Researcher: The target is a C-type lysozyme inhibitor domain-containing protein from Vibrio: MKKIITTVFLSILVGPLGCTSTTSPYKSVFLCESGEQFEANLGHETAELRFGSHIYSIPRVPSASGMKYISDDRSYRLFVKREEALLMVHDRSYRACKLQH

The starting minibinder is: SSLLRLIRRTVAELFNRFFKDEGDNEEVYARILRRVTAAVLAQQQQQQEQEAGAVLNQIYELFFDAYDEVILERRRSQ

Predicted structure:
């Protein structure tokens, strides 16, 4: 009996290149009660916020407690205390936003 | 009325979630509620009241401003 040896050694080297997860540049992720998420860097002088496809830089303002950020035209407002936030974007509010671990 | 109940419920929720642990501040809470209620009612008299989401957003904005103002006033009187 003759063995038929079909050698298929066409190894197309598809490397793992481009198979890396990009690390988010944002330190914090918040998940709001209605299912929206935003990412933020909560700085001493500004918050850098990503919400949806938009990026916002929101100045910090004085507050009696917690961290408060209000844009110059007041259309973007963020309040953060402990692990909870409230985000207001124009005429919409996103409540009970919890810091994700 | 339903508007007044919404204001009371929302102010109570926000105070409990964010500021309850700042000490026993029944006076601070009452002053915040009074300020927010007065401001919402004044603004509603000038505009139509057809969007409940817009009212809720208004209460949120007024609440945090009122908290800071009341605390600042209280600190000045000490």
């Amino acid at each position: 009996m003759k063995k038929i040896i079909t050698t298929v050694f066409l190894s197309i080297l598809v490397g793992p290149l481009g198979c890396t997860s990009t690390t988010s540049p944002y330190k914090s992720v918040f998940l709001c009660e209605s299912g929206e998420q935003f990412e933020a860097n909560l700085g001493h002088e500004t918050a850098e916020l990503r919400f949806g496809s938009h990026i916002y830089s929101i100045p910090r303002v004085p507050s009696a407690s917690g961290m408060k950020y209000i844009s110059d035209d007041r259309s973007y407002r963020l309040f953060v205390k402990r692990e909870e936030a409230l985000l207001m974007v124009h005429d919409r509010s996103y409540r009970a936003c919890k810091l994700q671990h | 009325s339903s508007l007044l109940r919404l204001i009371r419920r929302t102010v109570a929720e926000l105070f409990n979630r964010f500021f309850k642990d700042e000490g026993d501040n029944e006076e601070v809470y009452a002053r915040i509620l009074r300020r927010v209620t007065a401001a919402v009612l004044a603004q509603q008299q000038q505009q139509q009241e057809q969007e409940a989401g817009a009212v809720l957003n208004q209460i949120y904005e007024l609440f945090f401003d009122a908290y800071d103002e009341v605390i600042l006033e209280r600190r000045r009187s000490q």

Modeller: All structures and binding effects here are computed, not measured.

Researcher: Could you help me understand how the binder mutations Arg17→Glu, Phe18→Gln and Glu61→His affect recognition of the target?

Modeller: Predicted recognition suffers, so the starting design remains the current lead. Originally, Arg17 pairs with target Glu84, Phe18 rests against target Phe79, Glu84 and Ala85, and Glu61 touches target Arg77. The variant has no reliable pose. Losing the aromatic ring may matter, but the mutations cannot be separated.

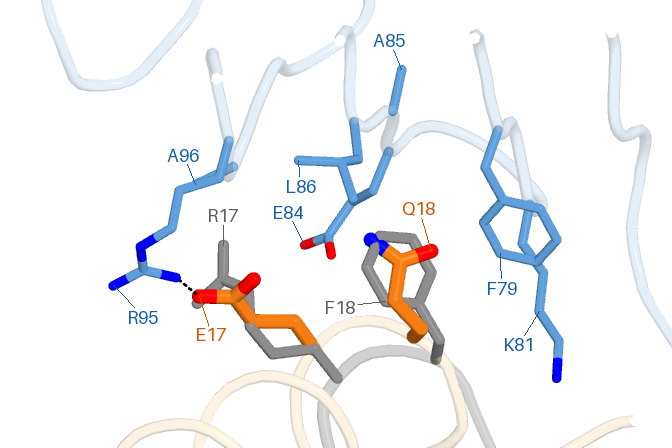
Phe18→Gln and Arg17→Glu, old side chains gray and new ones orange, with target residues including Phe79, Glu84 and Arg95 in blue. Only one of the repeated predictions is pictured each time, with dashes for its possible hydrogen bonds; a bond that most other predictions lack is treated as absent in the text.

Researcher: How would you rate Arg17→Val for binding?

Modeller: Strongly beneficial, by prediction, and it becomes the current lead. Arginine forms a salt bridge with target Glu84 but sits near the target's positive Arg95 and Lys98. Valine still touches Glu84, so relief from repulsion plausibly outweighs the lost bridge.

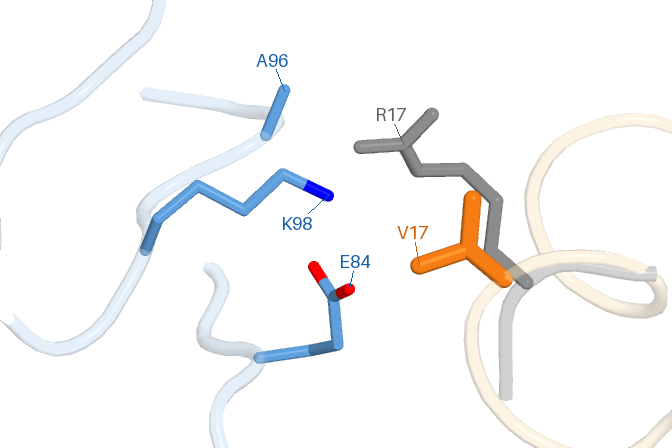
Arg17→Val with target Glu84, Ala96 and Lys98.

Researcher: Is Phe18→His with Glu22→Gln and Tyr60→Ser an improvement or a regression?

Modeller: A large predicted regression, with no dependable pose. In the current lead, Tyr60 covers target Leu86, Met88 and Ser93, while Glu22 bonds to target Ser65 and Lys81. Replacing both Phe18 and Tyr60 with smaller polar residues probably strips away hydrophobic contact, and the lost charge may contribute.

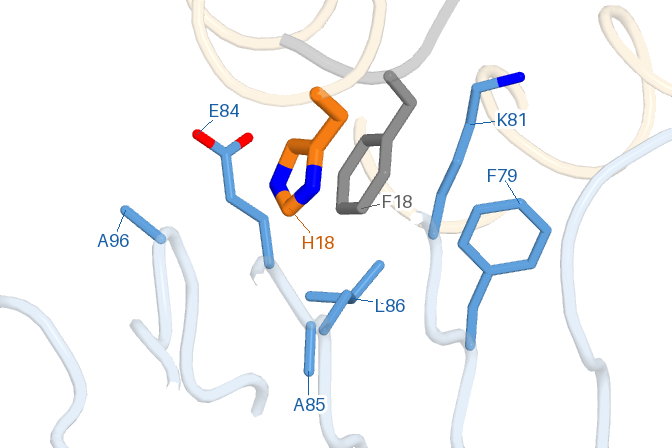
Phe18→His with target Phe79, Lys81, Glu84, Ala85 and Leu86.

Researcher: What does Phe19→Gly do to recognition?

Modeller: Modelled recognition suffers badly. Phe19, in helix 1, lies against target Ser65, Phe79 and Lys81, whereas glycine holds no lasting contact. Other contacts shift, with binder Phe18 also leaving target Phe79. Glycine may both leave a gap and loosen the helix.

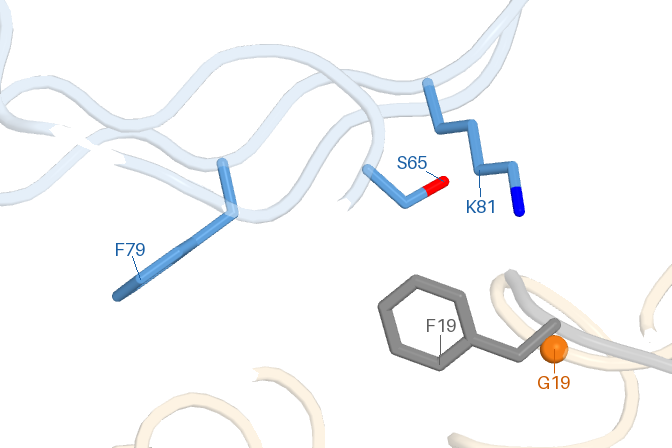
Phe19→Gly with target Ser65, Phe79 and Lys81.

Researcher: Rate Asn25→Asp as a change to binding.

Modeller: Harmful, the prediction suggests. Neither residue at this helix 2 position keeps contact with the target, so the contacts do not explain it.

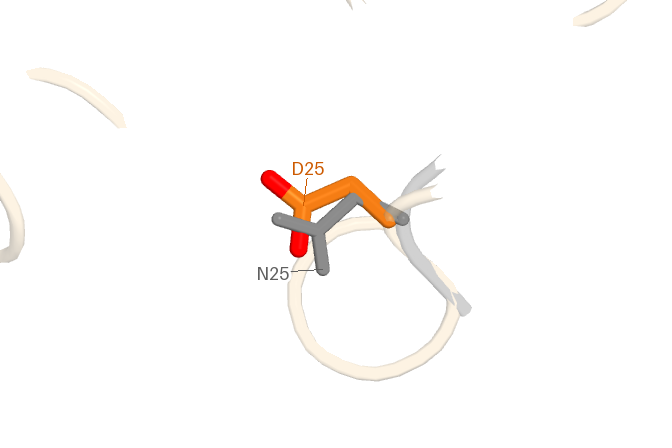
Asn25→Asp, with no target residue near enough to draw.

Researcher: Does Phe64→Ala with Asp68→Pro improve on the current lead or fall behind?

Modeller: It is predicted to fall far behind, without a reliable pose. Phe64 meets target Phe79, while Asp68 pairs with target Lys68 and hydrogen-bonds to the backbone of target Ala64. The new side chains lack that ring and charge, and proline may also distort helix 3.

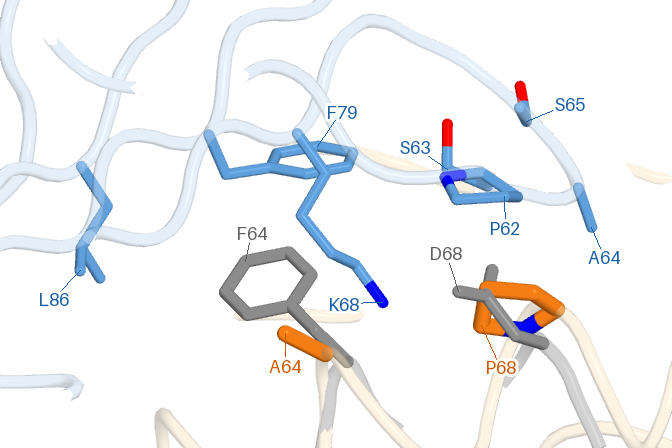
Asp68→Pro and Phe64→Ala laid onto the earlier design's pose, with target Ser63, Ala64, Lys68, Phe79 and Leu86.

Researcher: I wonder how Ala12→Arg affects recognition.

Modeller: Predicted recognition drops sharply. Ala12, in helix 1, has no lasting target contact, and the variant cannot be placed reliably. A bulky charge might disturb the binder's fold, but the contacts give no answer.

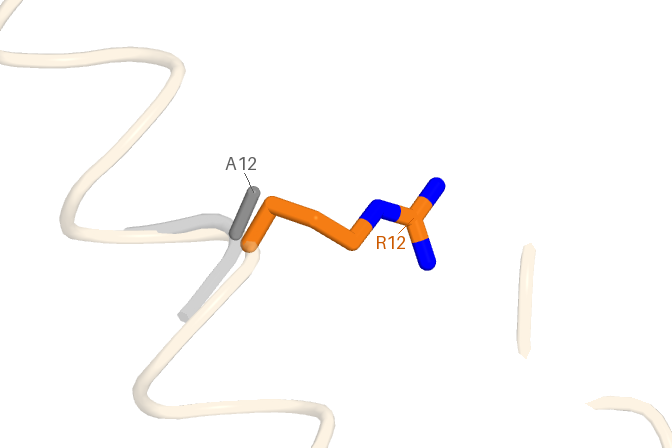
Ala12→Arg, with no target residue within drawing range.

Researcher: What is your rating for Ala54→Gln with Asn57→Ile?

Modeller: Beneficial, as computed, and both helix 3 mutations join the current lead. Asn57 hydrogen-bonds to target Asp91 and Ser93; isoleucine rests against both and adds target Met88, a suitably nonpolar partner. Gln54 only grazes Asp91. Isoleucine looks the likelier contributor, though this round does not isolate it.

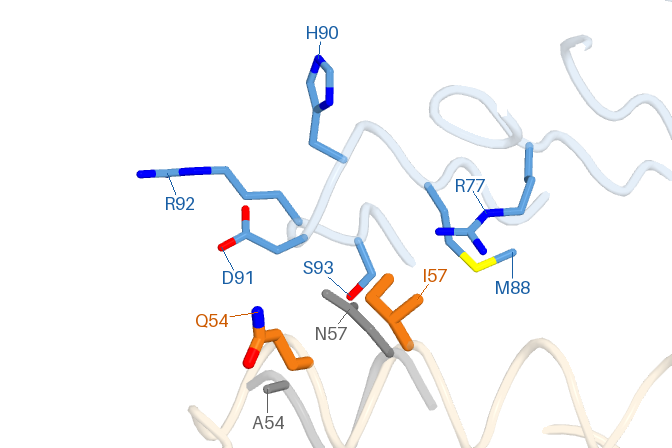
Asn57→Ile and Ala54→Gln with target residues including Met88, Asp91 and Ser93.

Researcher: For binding, is Leu14→Glu with Tyr67→Trp a step forward or back?

Modeller: A predicted step forward, and both are kept. Leu14, in helix 1, only brushes target Leu86; glutamate settles against it and forms a salt bridge with target Arg95. Trp67 hydrogen-bonds to target Ser65, which tyrosine simply touches, while binder Phe18 loses its backbone bond to target Lys81. The new charge pair may explain the gain, but either mutation could contribute.

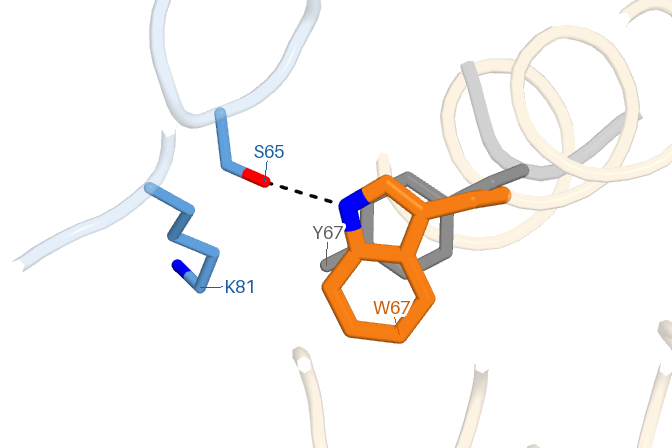
Tyr67→Trp with target Ser65 and Lys81.

Researcher: Help me understand recognition after Gly53→Gln and Asp65→Glu.

Modeller: It suffers greatly in the prediction, and no trustworthy pose emerges. In helix 3, Gly53 skims target Asp91 and Asp65 pairs with target Lys68. Glutamine might crowd a tight spot, or the longer acid might fit the salt bridge poorly.

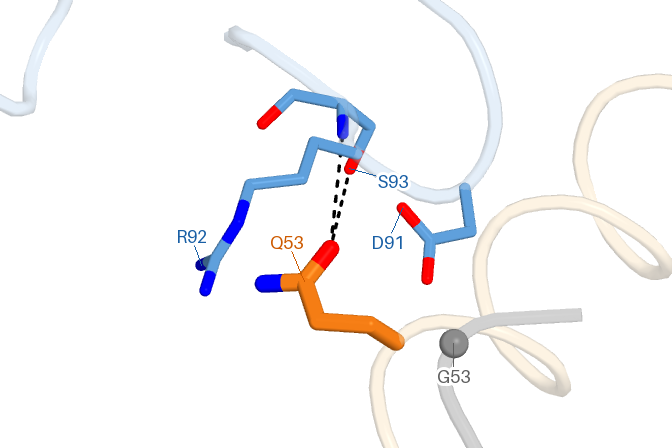
Gly53→Gln with target Asp91, Arg92 and Ser93.

Researcher: How do Ile57→Glu and Phe64→Val rate together?

Modeller: Very harmful to predicted binding. Glu57 gains hydrogen bonds to target Ser93 but gives up target Met88. Val64 keeps target Phe79 but loses target Leu86, as do binder Glu14 and Tyr60. New polar bonds apparently cannot compensate for uncovering this hydrophobic strand surface.

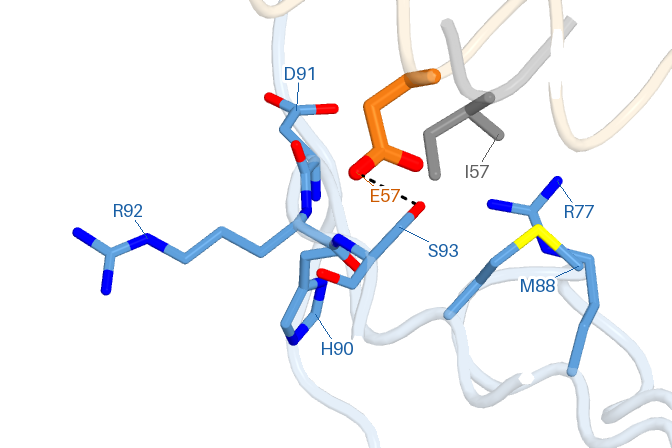
Ile57→Glu with target Met88, Asp91, Arg92 and Ser93.

Researcher: Is Ala52→Glu better or worse than the current lead?

Modeller: Far worse, as modelled, with no dependable pose. Ala52, in helix 3, makes no persistent target contact, so the interface offers no explanation.

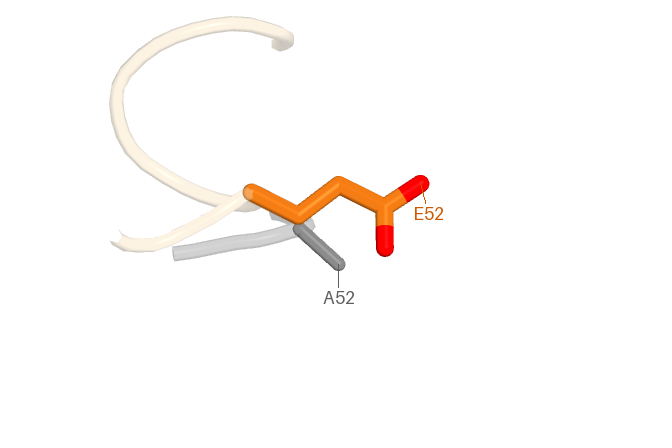
Ala52→Glu laid onto the earlier design's pose, with no target residue close enough to show.

Researcher: How does recognition respond to Ile7→Val, Val17→Thr and Val28→Ile?

Modeller: It is predicted to suffer severely. Thr17 touches target Glu84 just as valine does, and binder positions 7 and 28 stay off the interface. The contacts do not account for such a loss from conservative mutations.

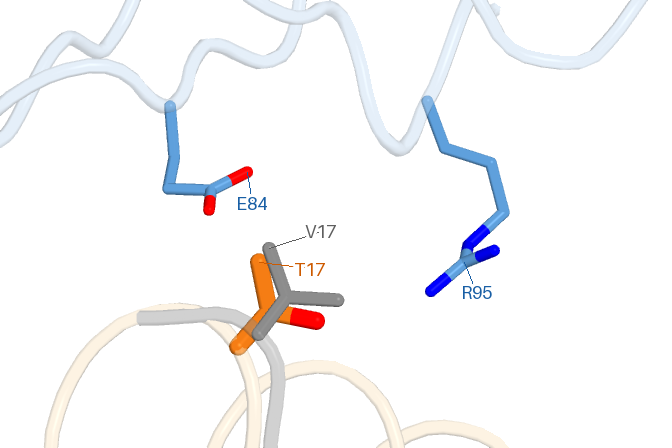
Val17→Thr with target Glu84 and Arg95.

Researcher: Rate the combination of Phe18→Tyr, Glu51→Asp and Leu56→Gln.

Modeller: Neutral, by prediction, so the current lead stands. Tyr18 keeps a ring against target Phe79 and hydrogen-bonds to the backbone of target Ala85 and Leu86, but it and binder Glu14 lose their packing against Leu86, perhaps an even trade. Asp51 still puts negative charge near target Asp91, and Gln56, like leucine, hardly reaches target Ser93.

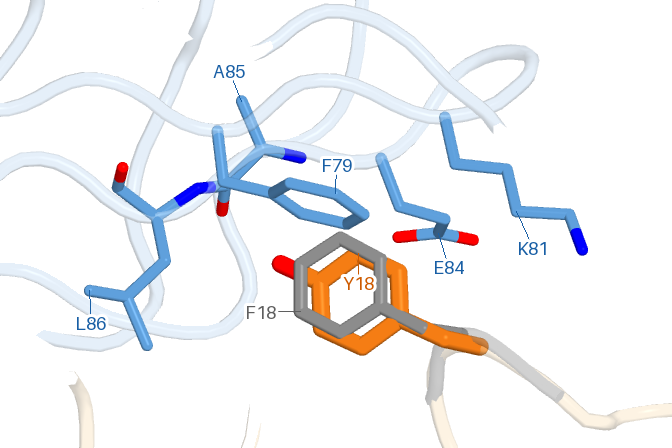
Phe18→Tyr with target Phe79, Lys81, Glu84, Ala85 and Leu86.

Researcher: Is Leu6→Arg with Glu51→Ser and Trp67→Ser an improvement or a regression?

Modeller: A predicted improvement, and all three enter the current lead. None of the new residues holds a target contact. Ser51 removes a loop charge near target Asp91, plausibly easing repulsion, while Ser67 gives up the bond to target Ser65. Target Lys81 gains a salt bridge with binder Asp21 and regains its bond to the backbone of binder Phe18. No single mutation can take the credit.

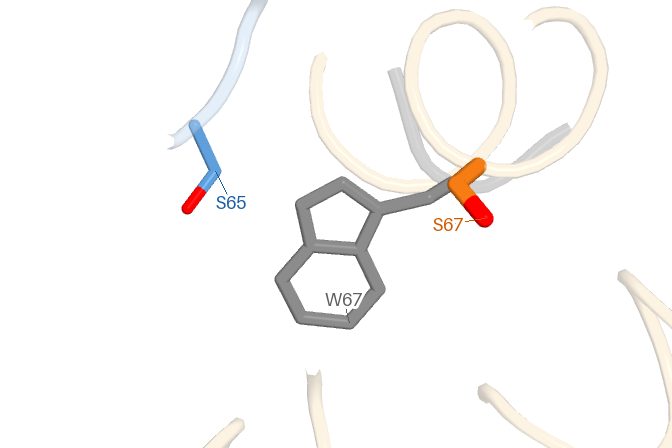
Trp67→Ser with target Ser65.

Researcher: What effect do Glu22→Ile and Ile57→Met have on recognition?

Modeller: Predicted recognition looks essentially the same, and neither is kept. The binder's loop loses its salt bridges from positions 21 and 22 to target Lys81. Met57 keeps isoleucine's partners and adds target Arg92, while binder Glu61 pairs with target Arg74. Gains and losses may cancel.

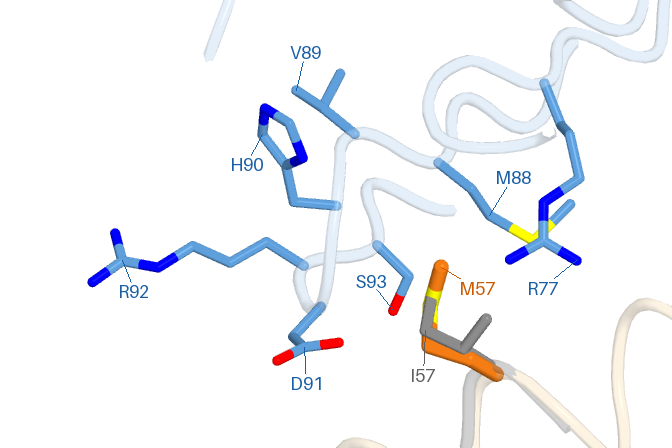
Ile57→Met with target Met88, Asp91, Arg92 and Ser93.

Researcher: How would you rate Glu14→Arg, Gln54→Val and Tyr60→Asn?

Modeller: Very harmful, as computed, with no reliable pose. Arg14 would face target Arg95 with a like charge, Val54 cannot make glutamine's hydrogen bond to target Asp91, and Asn60 lacks the ring that covers target Leu86 and Met88. Any of these could contribute.

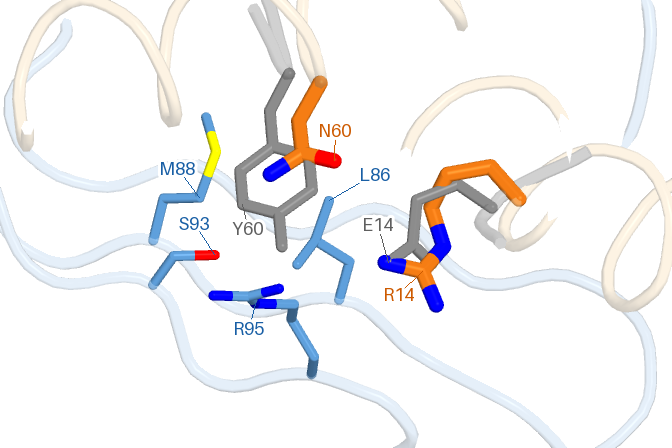
Tyr60→Asn and Glu14→Arg with target Leu86, Met88, Ser93 and Arg95.

Researcher: Which design is best overall?

Modeller: The one carrying Leu6→Arg, Leu14→Glu, Arg17→Val, Glu51→Ser, Ala54→Gln, Asn57→Ile and Tyr67→Ser, the last by way of tryptophan. Its interface is confidently modelled, and it is predicted to bind far better than the start: SSLLRRIRRTVAEEFNVFFKDEGDNEEVYARILRRVTAAVLAQQQQQQEQSAGQVLIQIYELFFDASDEVILERRRSQ

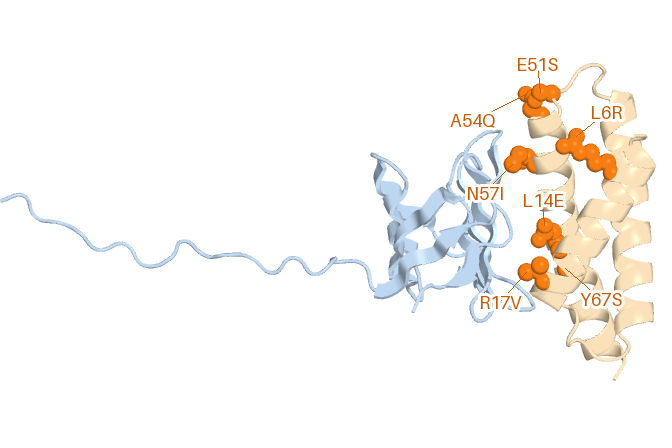
The final complex, target pale blue and binder pale orange, with side chains that differ from the start as orange spheres.

Researcher: What does this target want from a binder?

Modeller: The predictions favor hydrophobic cover over the target's strand residues Phe79, Leu86 and Met88. That comes from binder aromatics at 18, 19, 60 and 64 and a nonpolar residue at 57. Tyrosine at 18 and methionine at 57 appear tolerated, each alongside other mutations, and position 67 seems not to need a ring.

Around that patch, they favor matched charges: binder Glu14 with target Arg95, binder Asp21 and Glu22 with target Lys81, binder Glu61 with target Arg77, and binder Asp68 with target Lys68. Valine in place of arginine at binder position 17 is the clearest single gain, and an uncharged residue at 51 may suit target Asp91.

They disfavor shrinking the central aromatics or trading hydrophobic cover for polar bonds, though only Phe19→Gly shows such a loss on its own. New charges at binder positions 12, 25 and 52 also fare poorly, so a position without target contacts is not automatically free to change.